# Shaping a minibinder for RecO

The target is DNA repair protein RecO from an unclassified Spiroplasma.

Target sequence: MTTKISGIIVNKQDYQLVDAIVNIYTINGIIAIYCPGVRKITSKNQAFLQLFNYCEFELFFAYSKNKMHRLKTGVILETFPNIHSNYERLMVTNYLVKLYSELSEDTNIIFNELLVILQTINNDKNEVKKLFCFFNF

Starting minibinder: SPLERLKERGREHPDELLAIARDYFRRYRADPENPELLVAILFLVAVVYHGTDGEKRDDVKELLREIRQ

Folding the sequences together gives this model.
Amino acid sequence: MTTKISGIIVNKQDYQLVDAIVNIYTINGIIAIYCPGVRKITSKNQAFLQLFNYCEFELFFAYSKNKMHRLKTGVILETFPNIHSNYERLMVTNYLVKLYSELSEDTNIIFNELLVILQTINNDKNEVKKLFCFFNF
Amino acid sequence: SPLERLKERGREHPDELLAIARDYFRRYRADPENPELLVAILFLVAVVYHGTDGEKRDDVKELLREIRQ
Repeated sequence: MTTKISGIIVNKQDYQLVDAIVNIYTINGIIAIYCPGVRKITSKNQAFLQLFNYCEFELFFAYSKNKMHRLKTGVILETFPNIHSNYERLMVTNYLVKLYSELSEDTNIIFNELLVILQTINNDKNEVKKLFCFFNF
Repeated sequence: SPLERLKERGREHPDELLAIARDYFRRYRADPENPELLVAILFLVAVVYHGTDGEKRDDVKELLREIRQ
């Protein structure tokens, strides 16, 4: 039996030879997903597991606390290509996402606001520079 | 780098940055169709949280709860 859940990829870590562990930020918190074989050249799941992609994940759900959910497949809902093609956007985005991922247990979940952050940074022609200039009081 | 300067401002001027975030939140509540203002608030409070500990982190958490409402 599988479960569908939507989330933003906030961390991806290589695991073993061809696998990855991916953390996604969901409306109910951060969950970890075991992604078998996704680093094989032939993997169909490799393209959608990029950082900051907003995806719908189909998971083999783990009911035990000692087991991790396992990726079956996924569908990209939204991508943020301008974040990845611009070093400054990438660094700012990494900084924000990392900090808000660390806060998730201590604060209210701000999933929709995080999505707005990604969209704003991705679509900004000059707004990342404005943010840095603004903080140069 | 600009990011490192911002991190240092959060360590050196956390009260000032939090006050700006609170002012921006007041403006955002009055004009909630400005997504850039929300992003600026969330960026400021994240920088303050990272650069401090103790009571300032509690202040950041309270603002985040207010934003969610």

All structures and binding outcomes here are computed predictions, not measurements.

## Round 1

With Leu6Ser/Phe43Lys/Leu64Val, predicted affinity goes sharply down. In the starting binder, Phe43 on helix 3 sits among RecO's Val92, Tyr95, Leu96, Leu131 and Phe135, and both leucines touch target aromatic rings. The variant cannot be placed reliably, but burying a charge while shrinking two hydrophobic side chains is a likely cause. The starting design remains the running best.

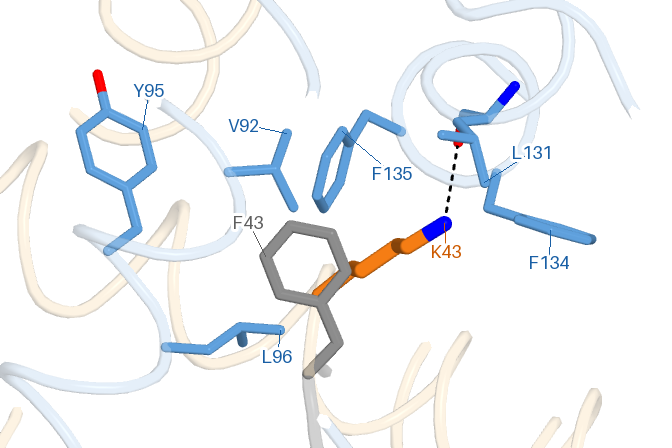
Phe43Lys, with the old side chain gray, the new one orange, and RecO's Val92, Tyr95, Leu131 and Phe135 among the blue target residues. Dashes in these pictures mark polar contacts in a single prediction; the discussion ignores those that don't recur across predictions.

## Round 2

Summary for Leu3Phe/His50Phe: a large predicted improvement. On helix 1, Phe3 keeps leucine's partners, RecO's Met91 and Tyr95. On helix 3, His50 touches only RecO's Leu99, whereas Phe50 also reaches Tyr95, Lys98 and Glu102. That broader nonpolar packing plausibly helps, though neither replacement is tested alone. Both carry forward.

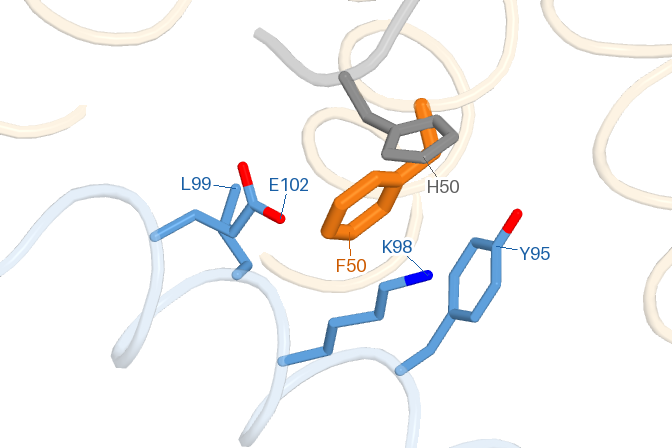
His50Phe beside RecO's Tyr95, Lys98, Leu99 and Glu102.

## Round 3

When Ala46Tyr/Phe50Lys is introduced, the modelled complex is much weaker. Lys50 forms a salt bridge with RecO's Glu102 but gives up the ring's packing. A turn away, Tyr46 adds contact with RecO's Tyr95, which the binder's Val47 loses. An ion pair seems a poor trade here, and tyrosine may crowd its neighbours.

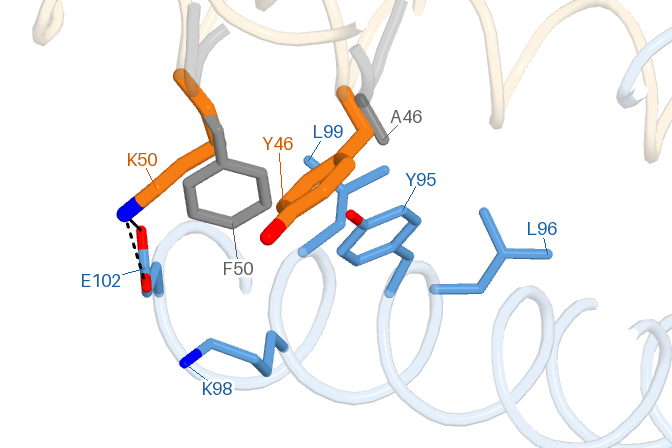
Ala46Tyr/Phe50Lys near RecO's Tyr95, Leu99 and Glu102.

## Round 4

Ala46Glu/Phe50Tyr sends predicted affinity far down. Tyr50 hydrogen-bonds to RecO's Glu102 but leaves Tyr95 and Leu99, while Glu46 trades the target's Leu99 for Tyr95. The added charge and hydroxyl probably suit this greasy patch poorly.

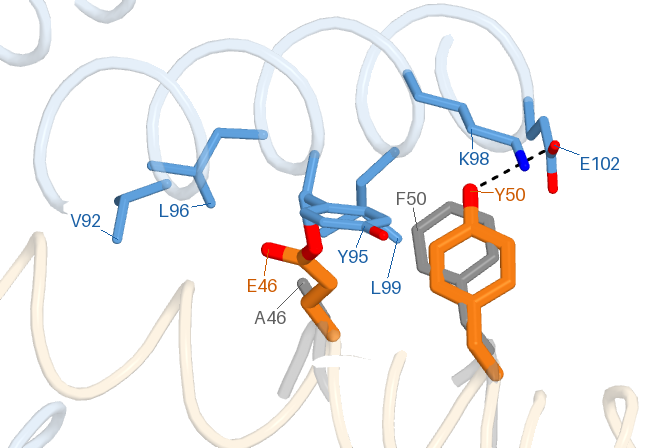
Ala46Glu/Phe50Tyr facing RecO's Tyr95, Lys98, Leu99 and Glu102.

## Round 5

Summary for Leu42Ile/Tyr49Gln/Arg68Lys: a large predicted setback. In the running best, helix 3 presses Leu42 against RecO's Leu96 and Ile117, and Tyr49 against its Leu99, Glu102 and Leu103. Arg68, on helix 4, pairs with the target's Glu113. No dependable binding arrangement emerges for the variant, so the missing ring is only a suspect.

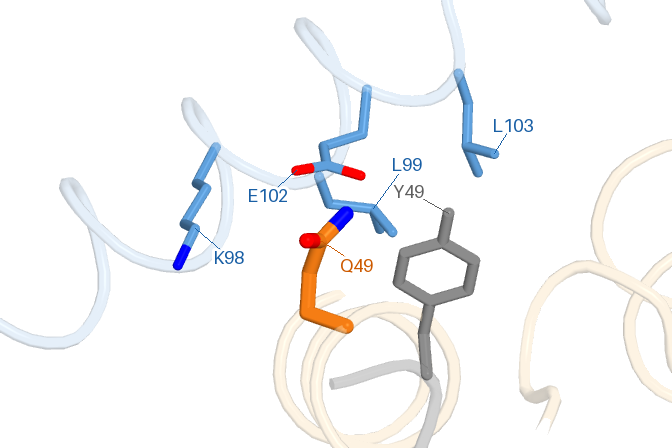
Tyr49Gln, overlaid on the earlier design's pose, near RecO's Leu99, Glu102 and Leu103.

## Round 6

When Phe3Trp/Val45Phe is introduced, predicted binding is about the same. Trp3 keeps RecO's Met91 but loses Tyr95. On helix 3, Val45 only grazes the target's Leu99, and Phe45 finds no lasting partner. The extra bulk appears to buy nothing, and neither replacement is kept.

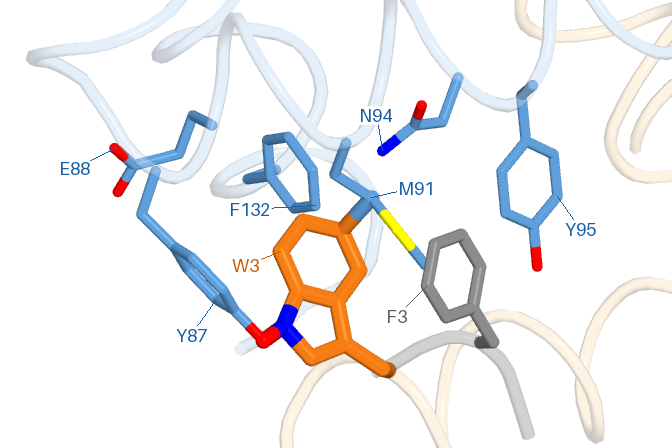
Phe3Trp beside RecO's Met91 and Tyr95.

## Round 7

With Arg5Trp/Arg68Gln, predicted affinity stays roughly flat. On helix 1, Trp5 turns glancing contact into packing against RecO's Phe132, Phe135 and Asn136. Gln68 gives up the salt bridge to the target's Glu113 and hydrogen-bonds to its Ile109 backbone. Gain and loss may cancel, and the running best stands.

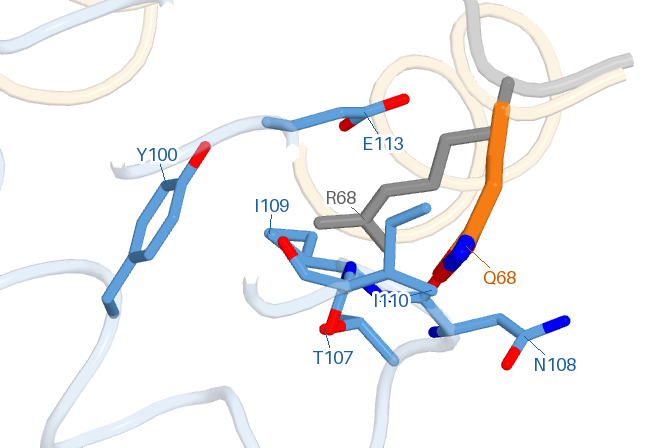
Arg68Gln near RecO's Asn108, Ile109, Ile110 and Glu113.

## Round 8

Summary for Arg9Tyr/Arg68Asn: an essentially neutral change in predicted binding. Tyr9, on helix 1, adds RecO's Phe134 to an existing Phe135 contact. The shorter Asn68 loses arginine's packing and salt bridge, hydrogen-bonding instead to the target's Thr107 backbone. This may be another even trade, and it is not kept.

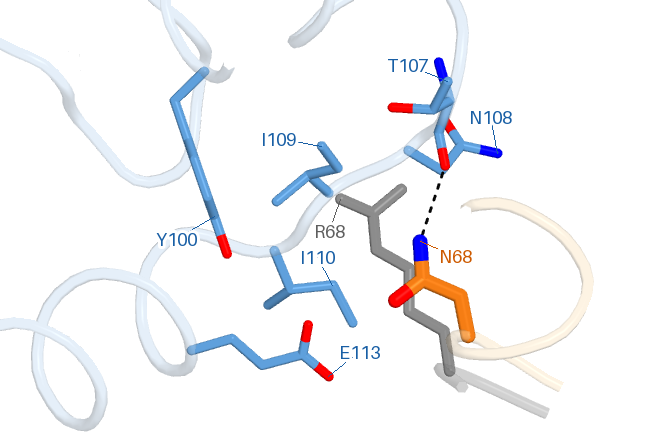
Arg68Asn with RecO's Thr107, Asn108 and Glu113.

## Round 9

When Tyr49Ala/Phe50Gln is introduced, the modelled complex is far weaker. Ala49 merely brushes RecO's Leu99, and Gln50 retains only its Tyr95. The binder also shifts, loosening helix 1 contacts, which suggests that the adjacent rings together help seat the wider interface.

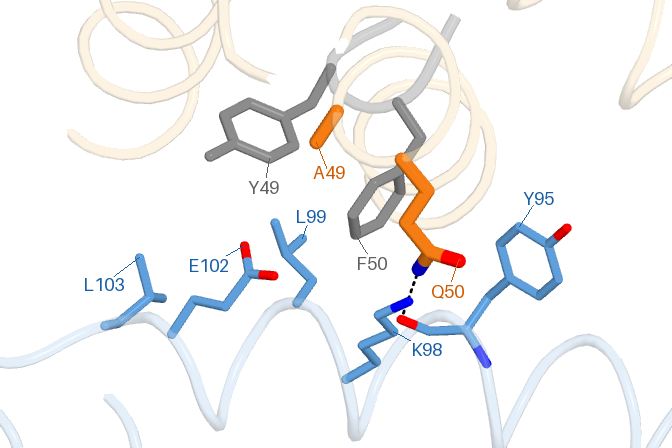
Tyr49Ala/Phe50Gln opposite RecO's Tyr95, Leu99, Glu102 and Leu103.

## Round 10

With Glu36Tyr/Leu44His/Arg68Gln, predicted affinity drops steeply. On helix 3, Tyr36 removes a negative charge near RecO's Asp124, which ought to help. However, the more polar His44 loses leucine's packing against the target's Phe135, and Gln68 makes only faint contacts. Those losses probably outweigh any electrostatic relief.

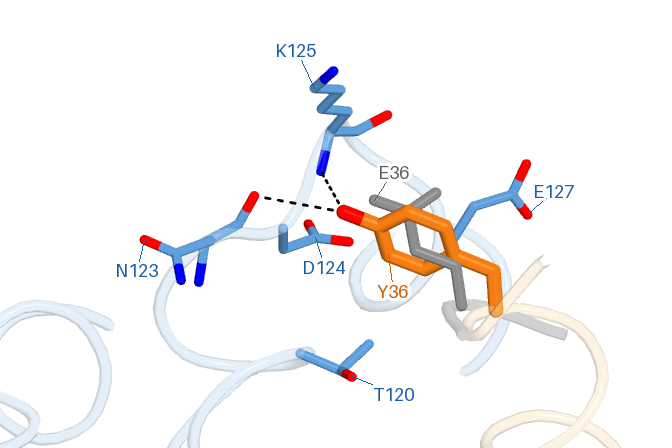
Glu36Tyr near RecO's Asp124 and Glu127.

## Round 11

Summary for Ala40Leu/Arg57Met/Arg68Lys: a predicted setback. Leu40, on helix 3, reaches RecO's Leu131 better than alanine does. But Met57, in a binder loop, lets go of the target's Leu103, and Lys68 loses its hold on RecO's Ile109, Ile110 and Glu113. Positive charge alone apparently cannot reproduce arginine's reach.

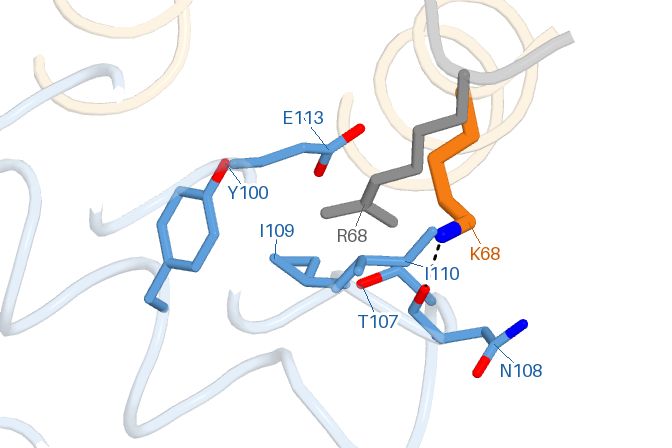
Arg68Lys beside RecO's Asn108, Ile109, Ile110 and Glu113.

## Round 12

When Arg9Glu/Pro35His is introduced, the modelled complex is tighter. Glu9 still rests against RecO's Phe135 despite the charge reversal. Early in helix 3, His35 keeps proline's contact with the target's Thr120 and adds Val116. The wider footprint may help, though either replacement could be responsible. Both join the running best.

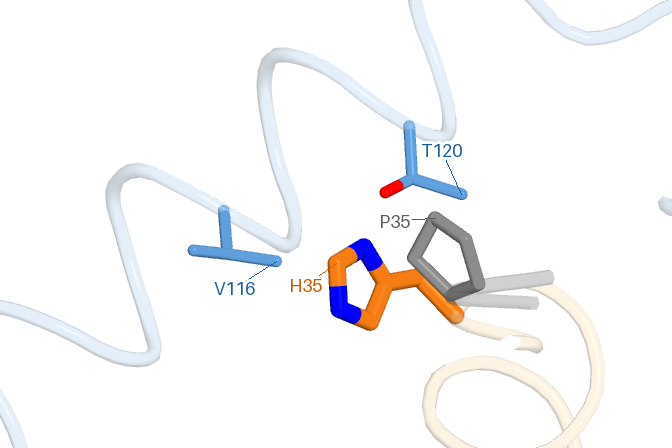
Pro35His with RecO's Val116 and Thr120.

## Round 13

With Leu17Asn/Phe50Trp, predicted affinity goes down. On helix 2, polar Asn17 scarcely reaches RecO's Phe134 and Phe135, where leucine packs. Trp50 keeps phenylalanine's partners, but the binder's Tyr49 and Arg57 lose the target's Leu103. Lost hydrophobic cover and disturbance from the larger ring could both contribute.

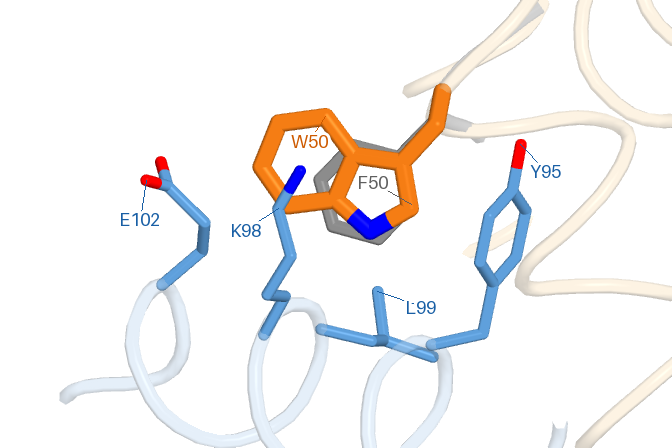
Phe50Trp among RecO's Tyr95, Lys98, Leu99 and Glu102.

## Round 14

Summary for Leu42Phe/Arg68Ile: a setback for predicted binding. Phe42 retains RecO's Tyr100 and Ile117 but loses Leu96. Ile68 still touches the target's Glu113, yet cannot form a salt bridge. The cost may lie in that missing charge or in fitting a rigid ring.

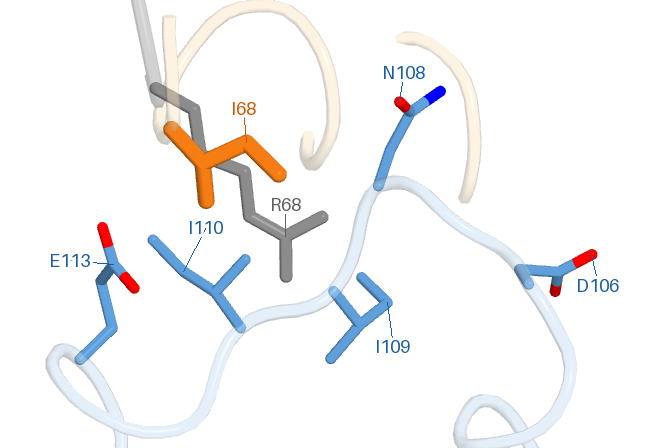
Arg68Ile near RecO's Asn108 and Glu113.

## Round 15

When Glu9Asp/Val39Ile/Leu42Tyr is introduced, the computed complex is much weaker. The shorter Asp9 loses RecO's Phe135. On helix 3, Ile39 exchanges the target's Ile117 for Leu131, and Tyr42 leaves RecO's Tyr100. The binder moves, taking its Phe3 off the target's Tyr95, perhaps because neighbouring enlarged side chains overfill the interface.

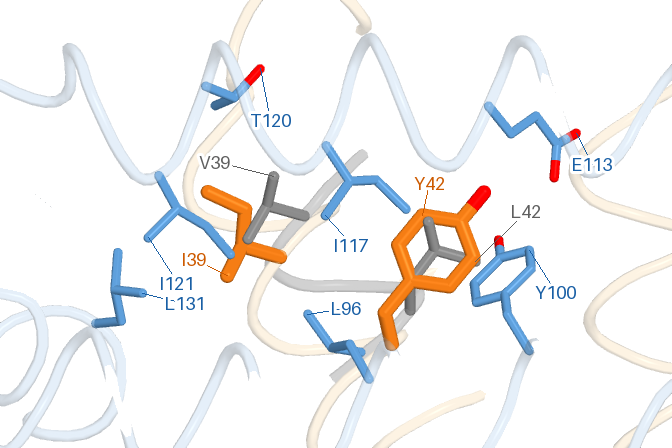
Val39Ile/Leu42Tyr facing RecO's Leu96, Tyr100, Ile117 and Leu131.

## Round 16

Val39Ile/Tyr49Trp/Phe50Leu moves predicted affinity down. Ile39 adds RecO's Leu96, and Trp49 keeps tyrosine's partners while hydrogen-bonding to the target's Glu102. However, Leu50 loses RecO's Leu99 and Glu102, and the binder's His35 lifts off the target's Val116 and Thr120. Losses at both ends of helix 3 seem to outweigh the gains.

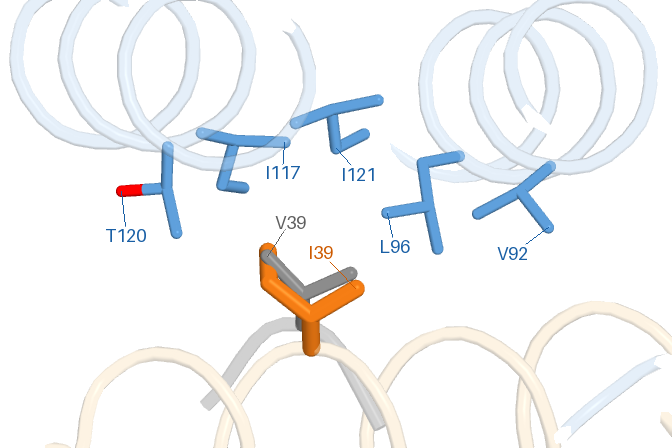
Val39Ile among RecO's Leu96, Ile117, Thr120 and Ile121.

## Round 17

Summary for Lys7Arg/Tyr49Ile/Lys61Arg: a large predicted setback. Both arginines behave like the lysines: Arg7 on helix 1 skims RecO's Tyr95, and Arg61 on helix 4 pairs with its Glu105. Ile49 loses tyrosine's packing across the target's Leu99, Glu102 and Leu103, making the missing ring the likeliest cause.

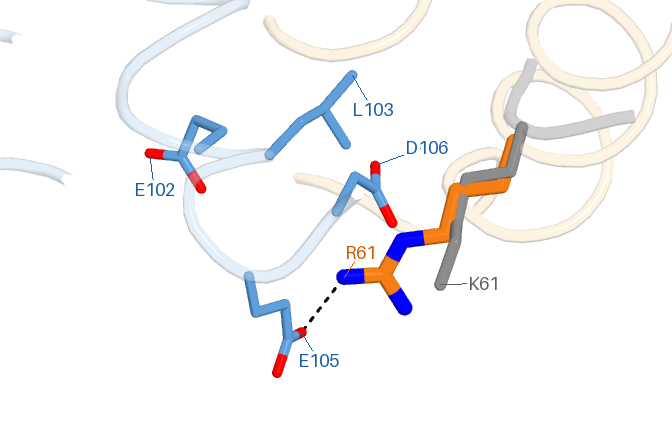
Lys61Arg beside RecO's Leu103 and Glu105.

## Round 18

When Leu42Met/Lys56Met/Lys61Arg is introduced, the predicted complex is tighter. Met42 keeps RecO's Tyr100 and Ile117 but loses Leu96. In a binder loop, Met56 just reaches the target's Leu103, where lysine has no steady partner, while Arg61 loses RecO's Leu103 and Glu105. Flexible methionine may fit more comfortably, but the contacts do not explain the gain. All three replacements carry forward.

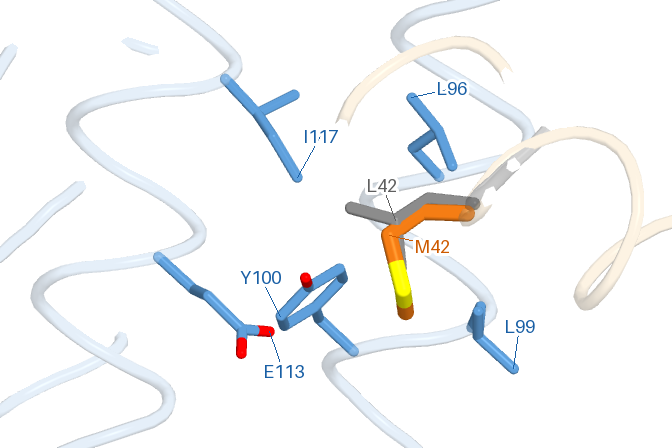
Leu42Met near RecO's Leu96, Tyr100 and Ile117.

## What RecO wants from a binder

The best design overall carries Leu3Phe/Arg9Glu/Pro35His/Leu42Met/His50Phe/Lys56Met/Lys61Arg and is predicted to bind far better than the start.

Final sequence: SPFERLKEEGREHPDELLAIARDYFRRYRADPENHELLVAIMFLVAVVYFGTDGEMRDDVRELLREIRQ

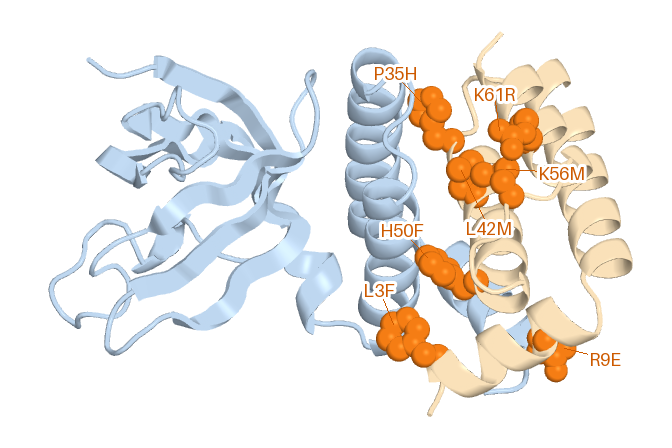
The final complex, with RecO pale blue, the binder pale orange and side chains that differ from the start as orange spheres.

The predictions favor a hydrophobic face on binder helix 3, with Phe43 among RecO's Val92, Tyr95, Leu131 and Phe135, and the aromatic pair Tyr49 and Phe50 covering the target's Leu99 and Glu102. Along that face, the better binders have compact Val39 and Ala46, nonpolar Leu44, and leucine or methionine at position 42.

Around this core, they favor Phe3 against RecO's Met91 and Tyr95, Leu6 and Leu17 against the target's Phe135, and His35 beside its Val116 and Thr120. The binder's Arg68 combines packing with a salt bridge to RecO's Glu113, although glutamine and asparagine there can break even alongside other replacements.

Because replacements always come in groups, these individual preferences are inferences. On balance, the predictions discourage putting charged or polar groups into the hydrophobic core, removing the rings at binder positions 49 and 50, and adding rings at 42 or 46. Designs that gain a hydrogen bond or salt bridge while giving up central packing fare worse in the models.